Q: What surface does this minibinder cover on its target, a ribbon-helix-helix domain-containing protein from Gammaproteobacteria?

The target is: MCEIFSQQPQENYQTIARSIRIDGHATSIKLEASFWQILEEIAEQQDLTLARFISTIHNEALQHNGEINNFTSLLRCACLIYLRHPDNVMEMVKQQLNQHGQKI

The 81-residue starting binder is: SPRRSLRRFKELLIERLGPFFERSGREAEVYEAFDEAESEEELISLILEFIEEAGMSEEEYGKFVGTFIEVIREVAAEESQ

Predicted complex (target, then binder):
């Protein structure tokens, strides 16, 4: 068990490009492997696909700021906030799903 | 308390990431921004901005981010009691 947590290989911070569908558009996102793992963890805890979870972050940012200047930086920030205050991110996701579910 | 948690987070970030800031020559700018920050989200955003501007090697970047995550986990563990 302890040996699993001793490794911090450089590939954990290698960037990986993935194509994610946001609101019907394929968007190429380049993030470090560790941040992809955190995004997948959050999505699984909410019973969402990765694409749907990333879309909730996208929609939240648009609602608060009206625009998105650096989406990869926003995703990294969401991951780090999750590590610090997981309930804040989980609550944001629930609110976004409720708002979208109520709009036609 | 939120103020004590924020102060502790700043202290650990300076202690653990200070060598990286100092090698960049931007430590005074970073620490002034830390003094003005009013939330942990602000601190996280400042550090991510520093990473984008610093031009680190892949190895140094990995050490930086790993240390940053360790600090976040340490503060979270202290508060979860």
């Amino acid at each position: 068990m302890c040996e699993i947590f001793s490794q911090q290989p450089q590939e954990n911070y290698q960037t990986i490009a993935r194509s994610i569908r946001i609101d019907g558009h394929a968007t190429s996102i380049k993030l470090e492997a560790s941040f992809w793992q955190i995004l997948e963890e959050i999505a699984e805890q909410q019973d969402l696909t990765l694409a749907r979870f990333i879309s909730t972050i996208h929609n939240e940012a648009l609602q608060h700021n009206g625009e998105i200047n650096n989406f990869t930086s926003l995703l990294r920030c969401a991951c780090l906030i999750y590590l610090r205050h997981p309930d804040n991110v989980m609550e944001m996701v629930k609110q976004q799903l409720n708002q979208h579910g109520q709009k036609i | 308390s939120p103020r004590r948690s924020l102060r502790r987070f700043k202290e650990l970030l300076i202690e653990r990431l200070g060598p990286f800031f100092e090698r960049s020559g931007r430590e005074a700018e970073v620490y002034e921004a830390f003094d003005e920050a009013e939330s942990e989200e602000e601190l996280i955003s400042l550090i991510l901005e520093f990473i984008e501007e610093a031009g680190m090697s892949e190895e140094e970047y990995g050490k930086f981010v790993g240390t940053f995550i360790e600090v976040i986990r340490e503060v979270a563990a202290e508060e979860s009691q």

A: It covers a mostly helical patch, where the target's nonpolar C77, L80, I81 and L83 lie among the more polar S73, R76, R84 and H85. The binder's third and fourth helices set I44, L48, F68 and I72 against target L80, while binder E40 and E79 form salt bridges with target R84. All structures and outcomes here are computed predictions, with nothing measured.

Q: What does A76→R do in the binder's fourth helix?

A: The mutant ranks higher and becomes the best design so far. Alanine only grazes target L83 and R84, whereas arginine hydrogen-bonds to the L83 backbone and rests against target P86. That extra reach seems to outweigh a lost contact between binder I44 and target C77.

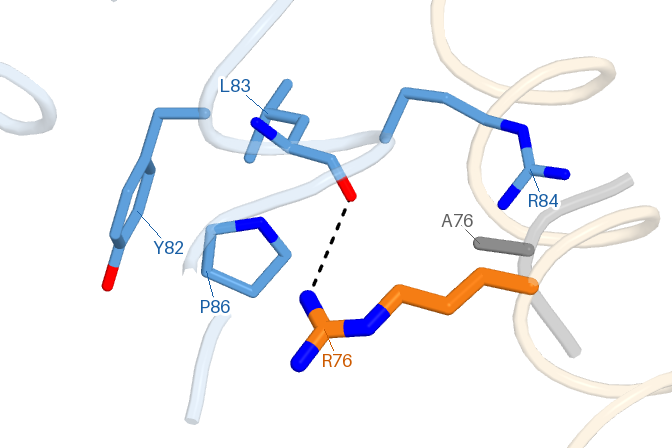
A76→R beside target L83, R84 and P86, with the old side chain gray, the new one orange and target residues blue. Here and below, any dashes link polar atoms that lie close in one sampled model; the text goes by what most predictions agree on, which may be fewer bonds.

Q: What about I44→T with L48→I?

A: This pair scores far below the best design so far. In the third helix, I44 touches target L80 and I81, and L48 touches target R76, C77 and L80. The mutant has no reliable placement, perhaps because small, polar threonine and differently branched isoleucine fit this greasy surface poorly.

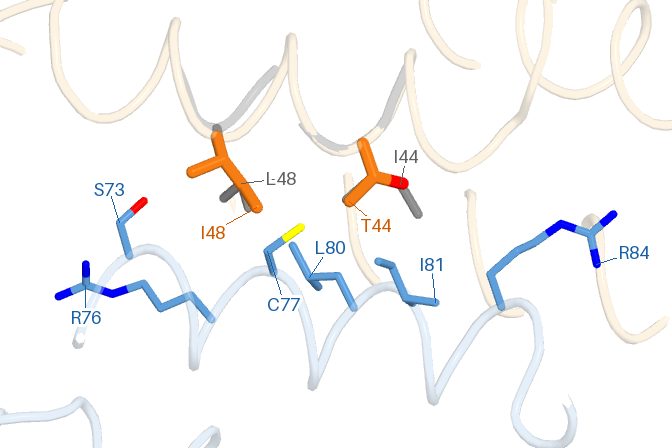
I44→T and L48→I near target R76, C77, L80 and I81.

Q: And I44→Y with G66→T?

A: It ranks far lower, with no dependable bound structure. Tyrosine may crowd target L80 and I81, while threonine adds bulk where glycine skims target Y13. Either could be responsible.

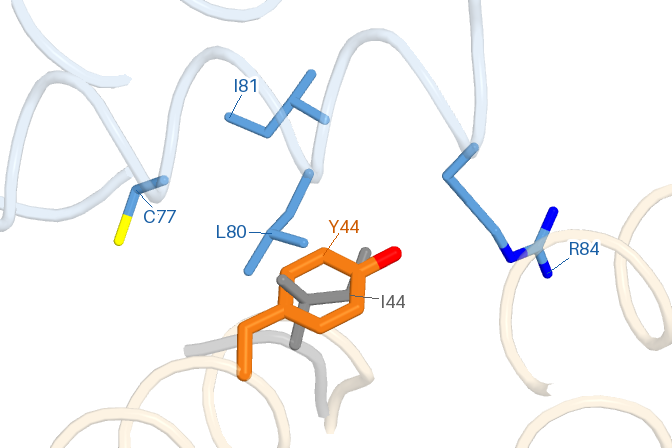
I44→Y among target C77, L80, I81 and R84.

Q: How do E40→K, I44→F, F68→I and R73→F fare together?

A: They come out far behind in the prediction, and the docking is uncertain. Lysine puts a positive charge where E40 pairs with target R84, and the replacements at 44 and 68 reshape two contacts with target L80. Binder R73 has little contact to lose.

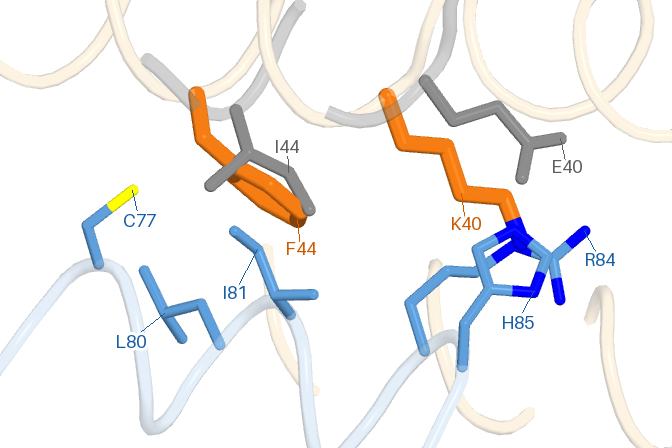
I44→F and E40→K near target L80, I81, R84 and H85.

Q: What happens with Y61→M and E79→R?

A: The mutant is expected to be a much weaker binder and finds no convincing position. It gives up tyrosine's hydrogen bond to target E32 and glutamate's salt bridge to target R84. Repulsion between arginines is a plausible contributor.

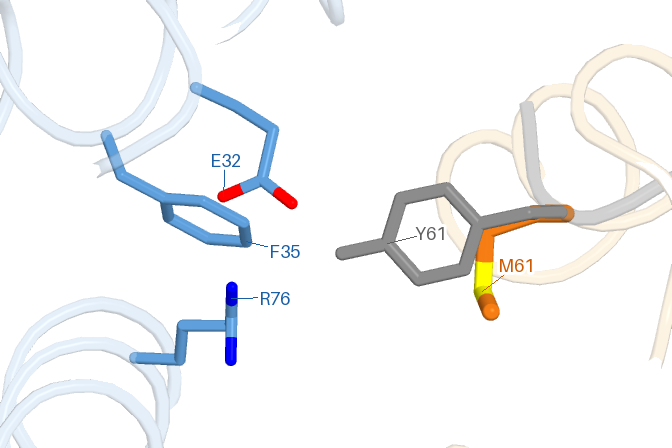
Y61→M beside target E32, F35 and R76.

Q: What about E40→D?

A: It scores above the best design so far and is kept alongside A76→R. Aspartate preserves the salt bridge to target R84 and the hydrogen bond to target H85, and now also nestles against both. The shorter acid apparently fits more snugly.

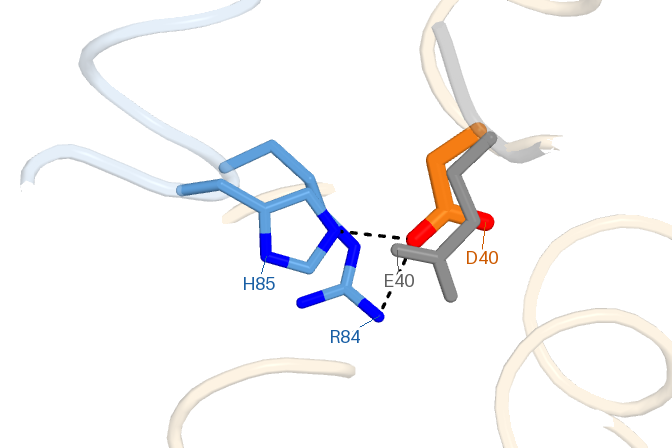
E40→D with target R84 and H85.

Q: And K63→R?

A: The ranking is essentially unchanged, so lysine stays. Neither side chain at this fourth-helix position makes a lasting contact with the target here.

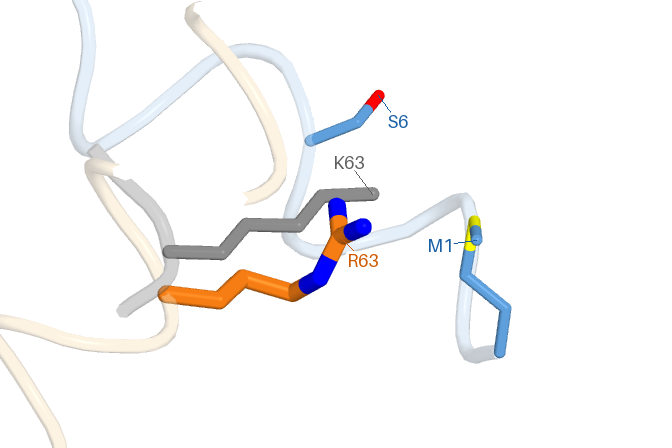
K63→R with target M1 and S6.

Q: What comes of D40→N, L48→Q, R76→S and E79→I?

A: This mutant ranks far lower and cannot be placed with confidence. Both acids that pair with target R84 disappear, serine lacks arginine's reach toward the target's L83 backbone, and polar glutamine replaces a leucine lying against target C77 and L80. Any of these could hurt.

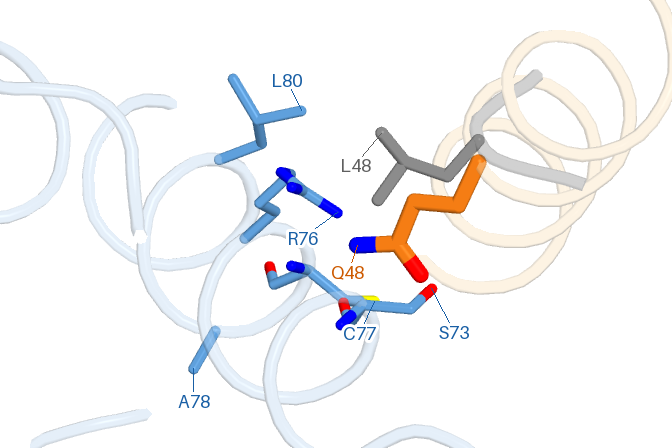
L48→Q near target R76, C77 and L80.

Q: How about E41→M with S45→A, in the third helix?

A: The pair comes out behind in the prediction. Methionine keeps contact with target I81 and adds target M92, but loses glutamate's hydrogen bond to target N88. Alanine meets target I104, whereas serine brushes target C77. The new packing may not repay the lost polar interaction.

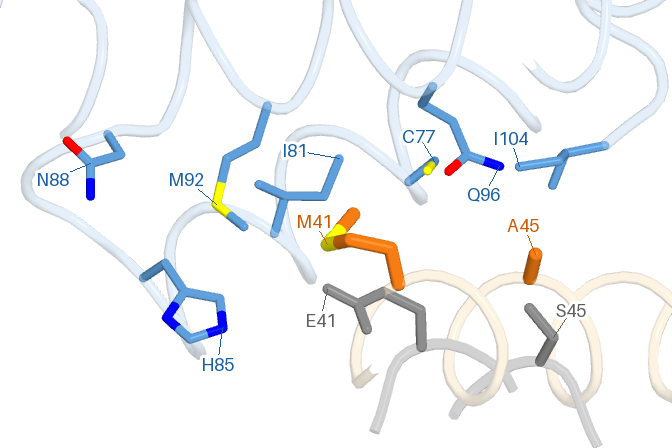
E41→M and S45→A near target I81, N88, M92 and I104.

Q: What does F68→K do?

A: It scores far below the best design so far. Phenylalanine lies against target L80; lysine meets target L83 instead, and the binder shifts. Binder D40 also loses its hold on target H85. This single replacement suggests that L80 needs a nonpolar cover, where burying a charge would be costly.

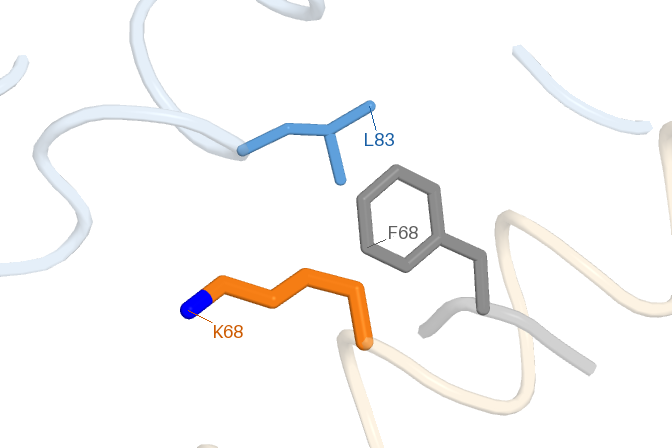
F68→K beside target L83.

Q: And D40→R with E79→Q?

A: Much weaker binding is predicted, with no trustworthy arrangement of the two chains. Both salt bridges to target R84 lose their acid, and one position turns positive, which probably makes this basic edge of the site inhospitable.

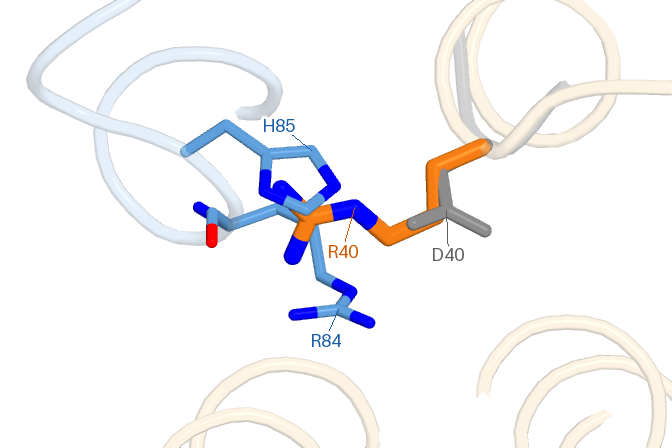
D40→R with target R84 and H85.

Q: What about E41→K, I44→G, V65→I and R76→A?

A: Together they rank far lower, leaving the complex unresolved. Glycine removes the side chain touching target L80 and I81 and may loosen the helix, while alanine cannot make arginine's bond to the target backbone. Binder E41's bond to target N88 and V65's fit against target Y13 and F35 are also at stake, so the cause cannot be narrowed down.

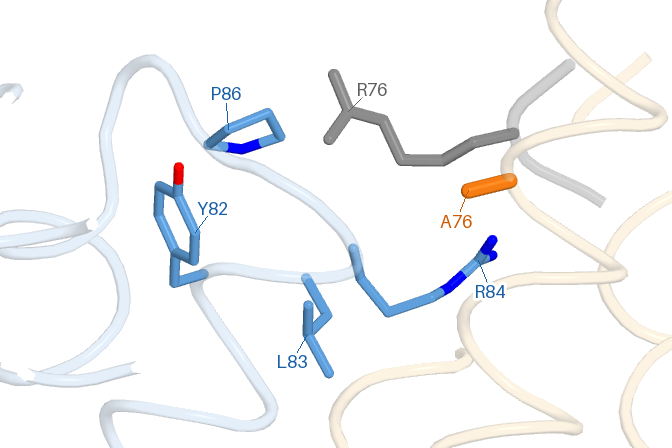
Binder R76→A near target L83, R84 and P86.

Q: How does I72→V fare?

A: It comes out about level and is not carried forward. The smaller valine keeps target L83 and R84 but no longer reaches target L80. New contacts, binder I69 with target F35 and binder V75 with target R84, may compensate.

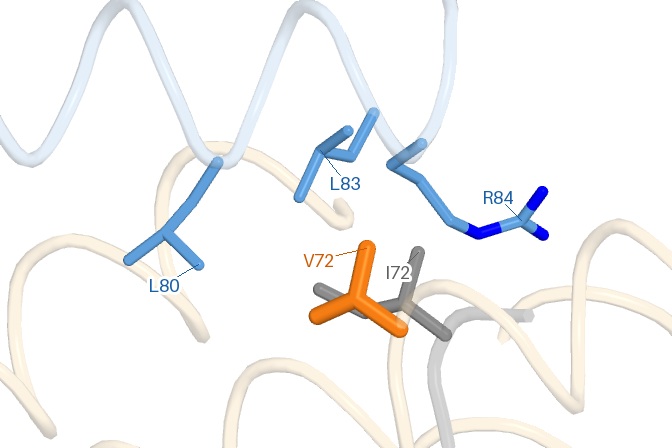
I72→V among target L80, L83 and R84.

Q: What happens with S45→V and Y61→F?

A: The mutant comes out ahead in the prediction, and both replacements are kept. Valine rests against target Q96, whereas serine hardly engages the target. Phenylalanine gives up the hydrogen bond to target E32 and the contact with target Y13, but still touches E32 and adds target R76. Binder E52 also gains a salt bridge to that arginine. Better packing may explain the gain, though neither replacement can be credited alone.

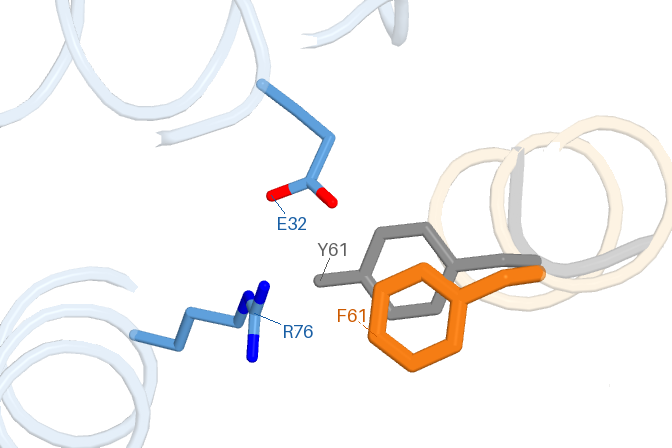
Y61→F beside target E32 and R76.

Q: And D40→Y, E58→Y, I72→L and R76→L?

A: They score far below the best design so far, without a credible binding position. The mutant removes polar links from binder D40 to target R84 and H85, binder E58 to target T15, and binder R76 to target L83. It also reshapes position 72 beside target L80. Bulky uncharged groups seem poor substitutes for this set.

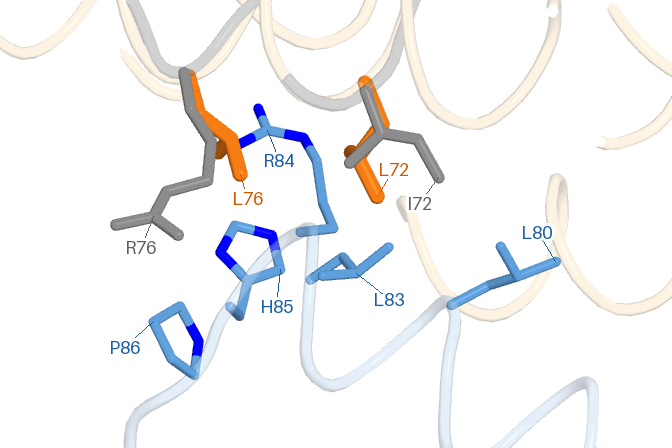
Binder R76→L and I72→L near target L80, L83, R84 and P86.

Q: What about R23→K, E49→D, F50→K and K63→R?

A: This mutant ranks higher, and all four are carried forward. Position 23 stays off the interface. D49 still touches target K103 but loses glutamate's hydrogen bonds to the target backbone, K50 brings a like charge near K103, and R63 now leans on target Y13. Elsewhere, binder E41 takes over the bond to target H85 from D40, and binder V45 gains target C77, while some other packing is lost. These mixed contacts do not clearly explain the gain, and K63→R alone is neutral in an earlier design.

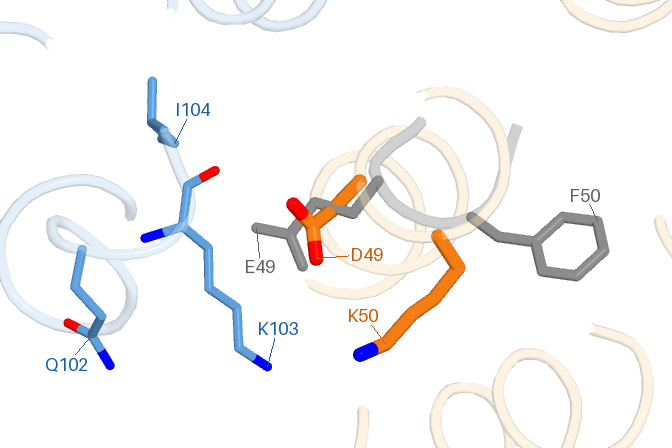
E49→D and F50→K near target Q102, K103 and I104.

Q: How do E36→Y, E42→W, V45→I and E52→A do?

A: The result is expected to be a weaker binder. Tryptophan stays against target H100 but lacks glutamate's hydrogen bond, and alanine drops E52's links to target S73 and R76. Isoleucine trades target H100 for I81, while position 36 makes no lasting contact. The lost polar bonds are a likely cost.

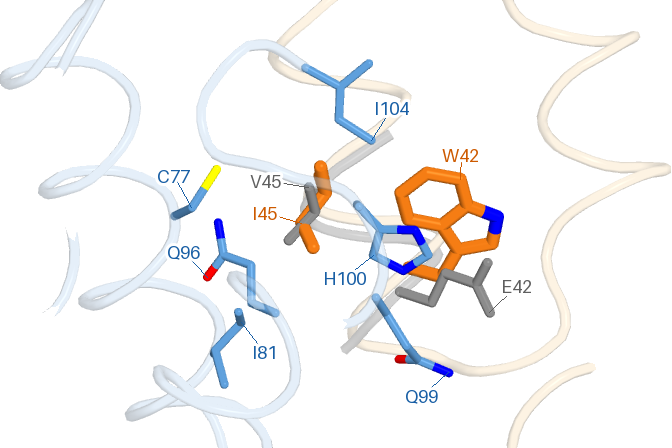
V45→I and E42→W near target C77, I81, Q96 and H100.

Q: What does E59→Y do?

A: It scores about the same, so glutamate stays. The old side chain merely brushes target Y13 and the new one target Q10, suggesting a peripheral position.

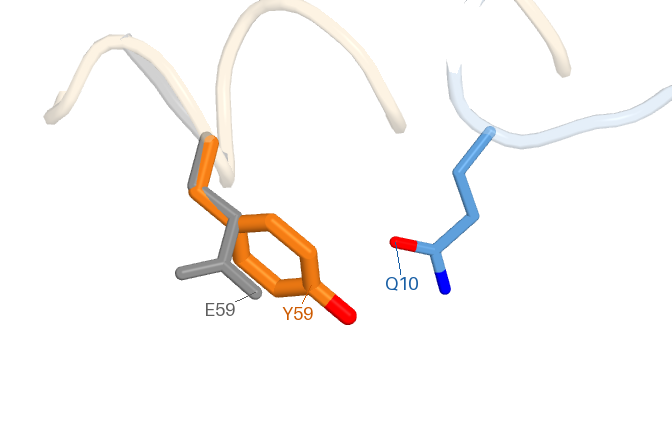
E59→Y beside target Q10.

Q: Which design is best overall?

A: It carries R23→K, E40→D, S45→V, E49→D, F50→K, Y61→F, K63→R and A76→R. It ranks far above the start, and its interface is predicted with confidence.

Its sequence is: SPRRSLRRFKELLIERLGPFFEKSGREAEVYEAFDEAESDEELIVLILDKIEEAGMSEEEFGRFVGTFIEVIREVRAEESQ

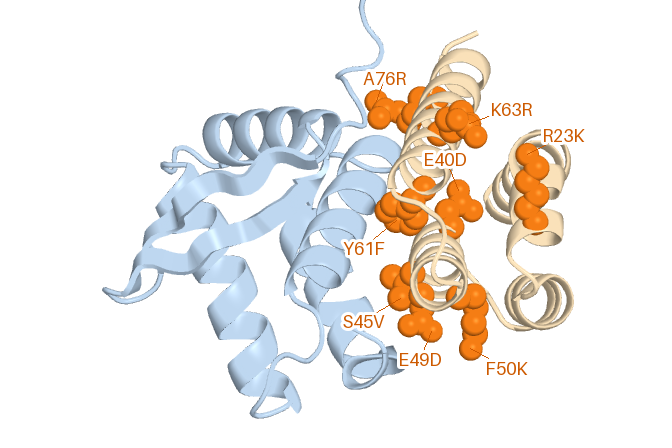
The whole final complex, with the target pale blue, the binder pale orange and side chains that differ from the start as orange spheres.

Q: What does this target want from a binder?

A: The predictions favor a nonpolar center, with binder I44, L48, F68, I69 and I72 covering the target helix around C77, L80 and L83. The evidence is most direct for F68, and position 72 tolerates valine. Binder V45 and F61 are favored as a pair.

Around that center, they favor acids at binder positions 40 and 79 facing target R84, with aspartate preferred at 40, and an arginine at binder position 76 reaching the target's L83 backbone. Binder E41, E42 and E52 appear worth keeping for their polar bonds.

The predictions argue against lysine at 68, against removing or reversing the acids beside target R84, and against shrinking, enlarging or adding polarity at 44 and 48. Those last two cautions rest on mutants with several replacements, so each position's share remains uncertain.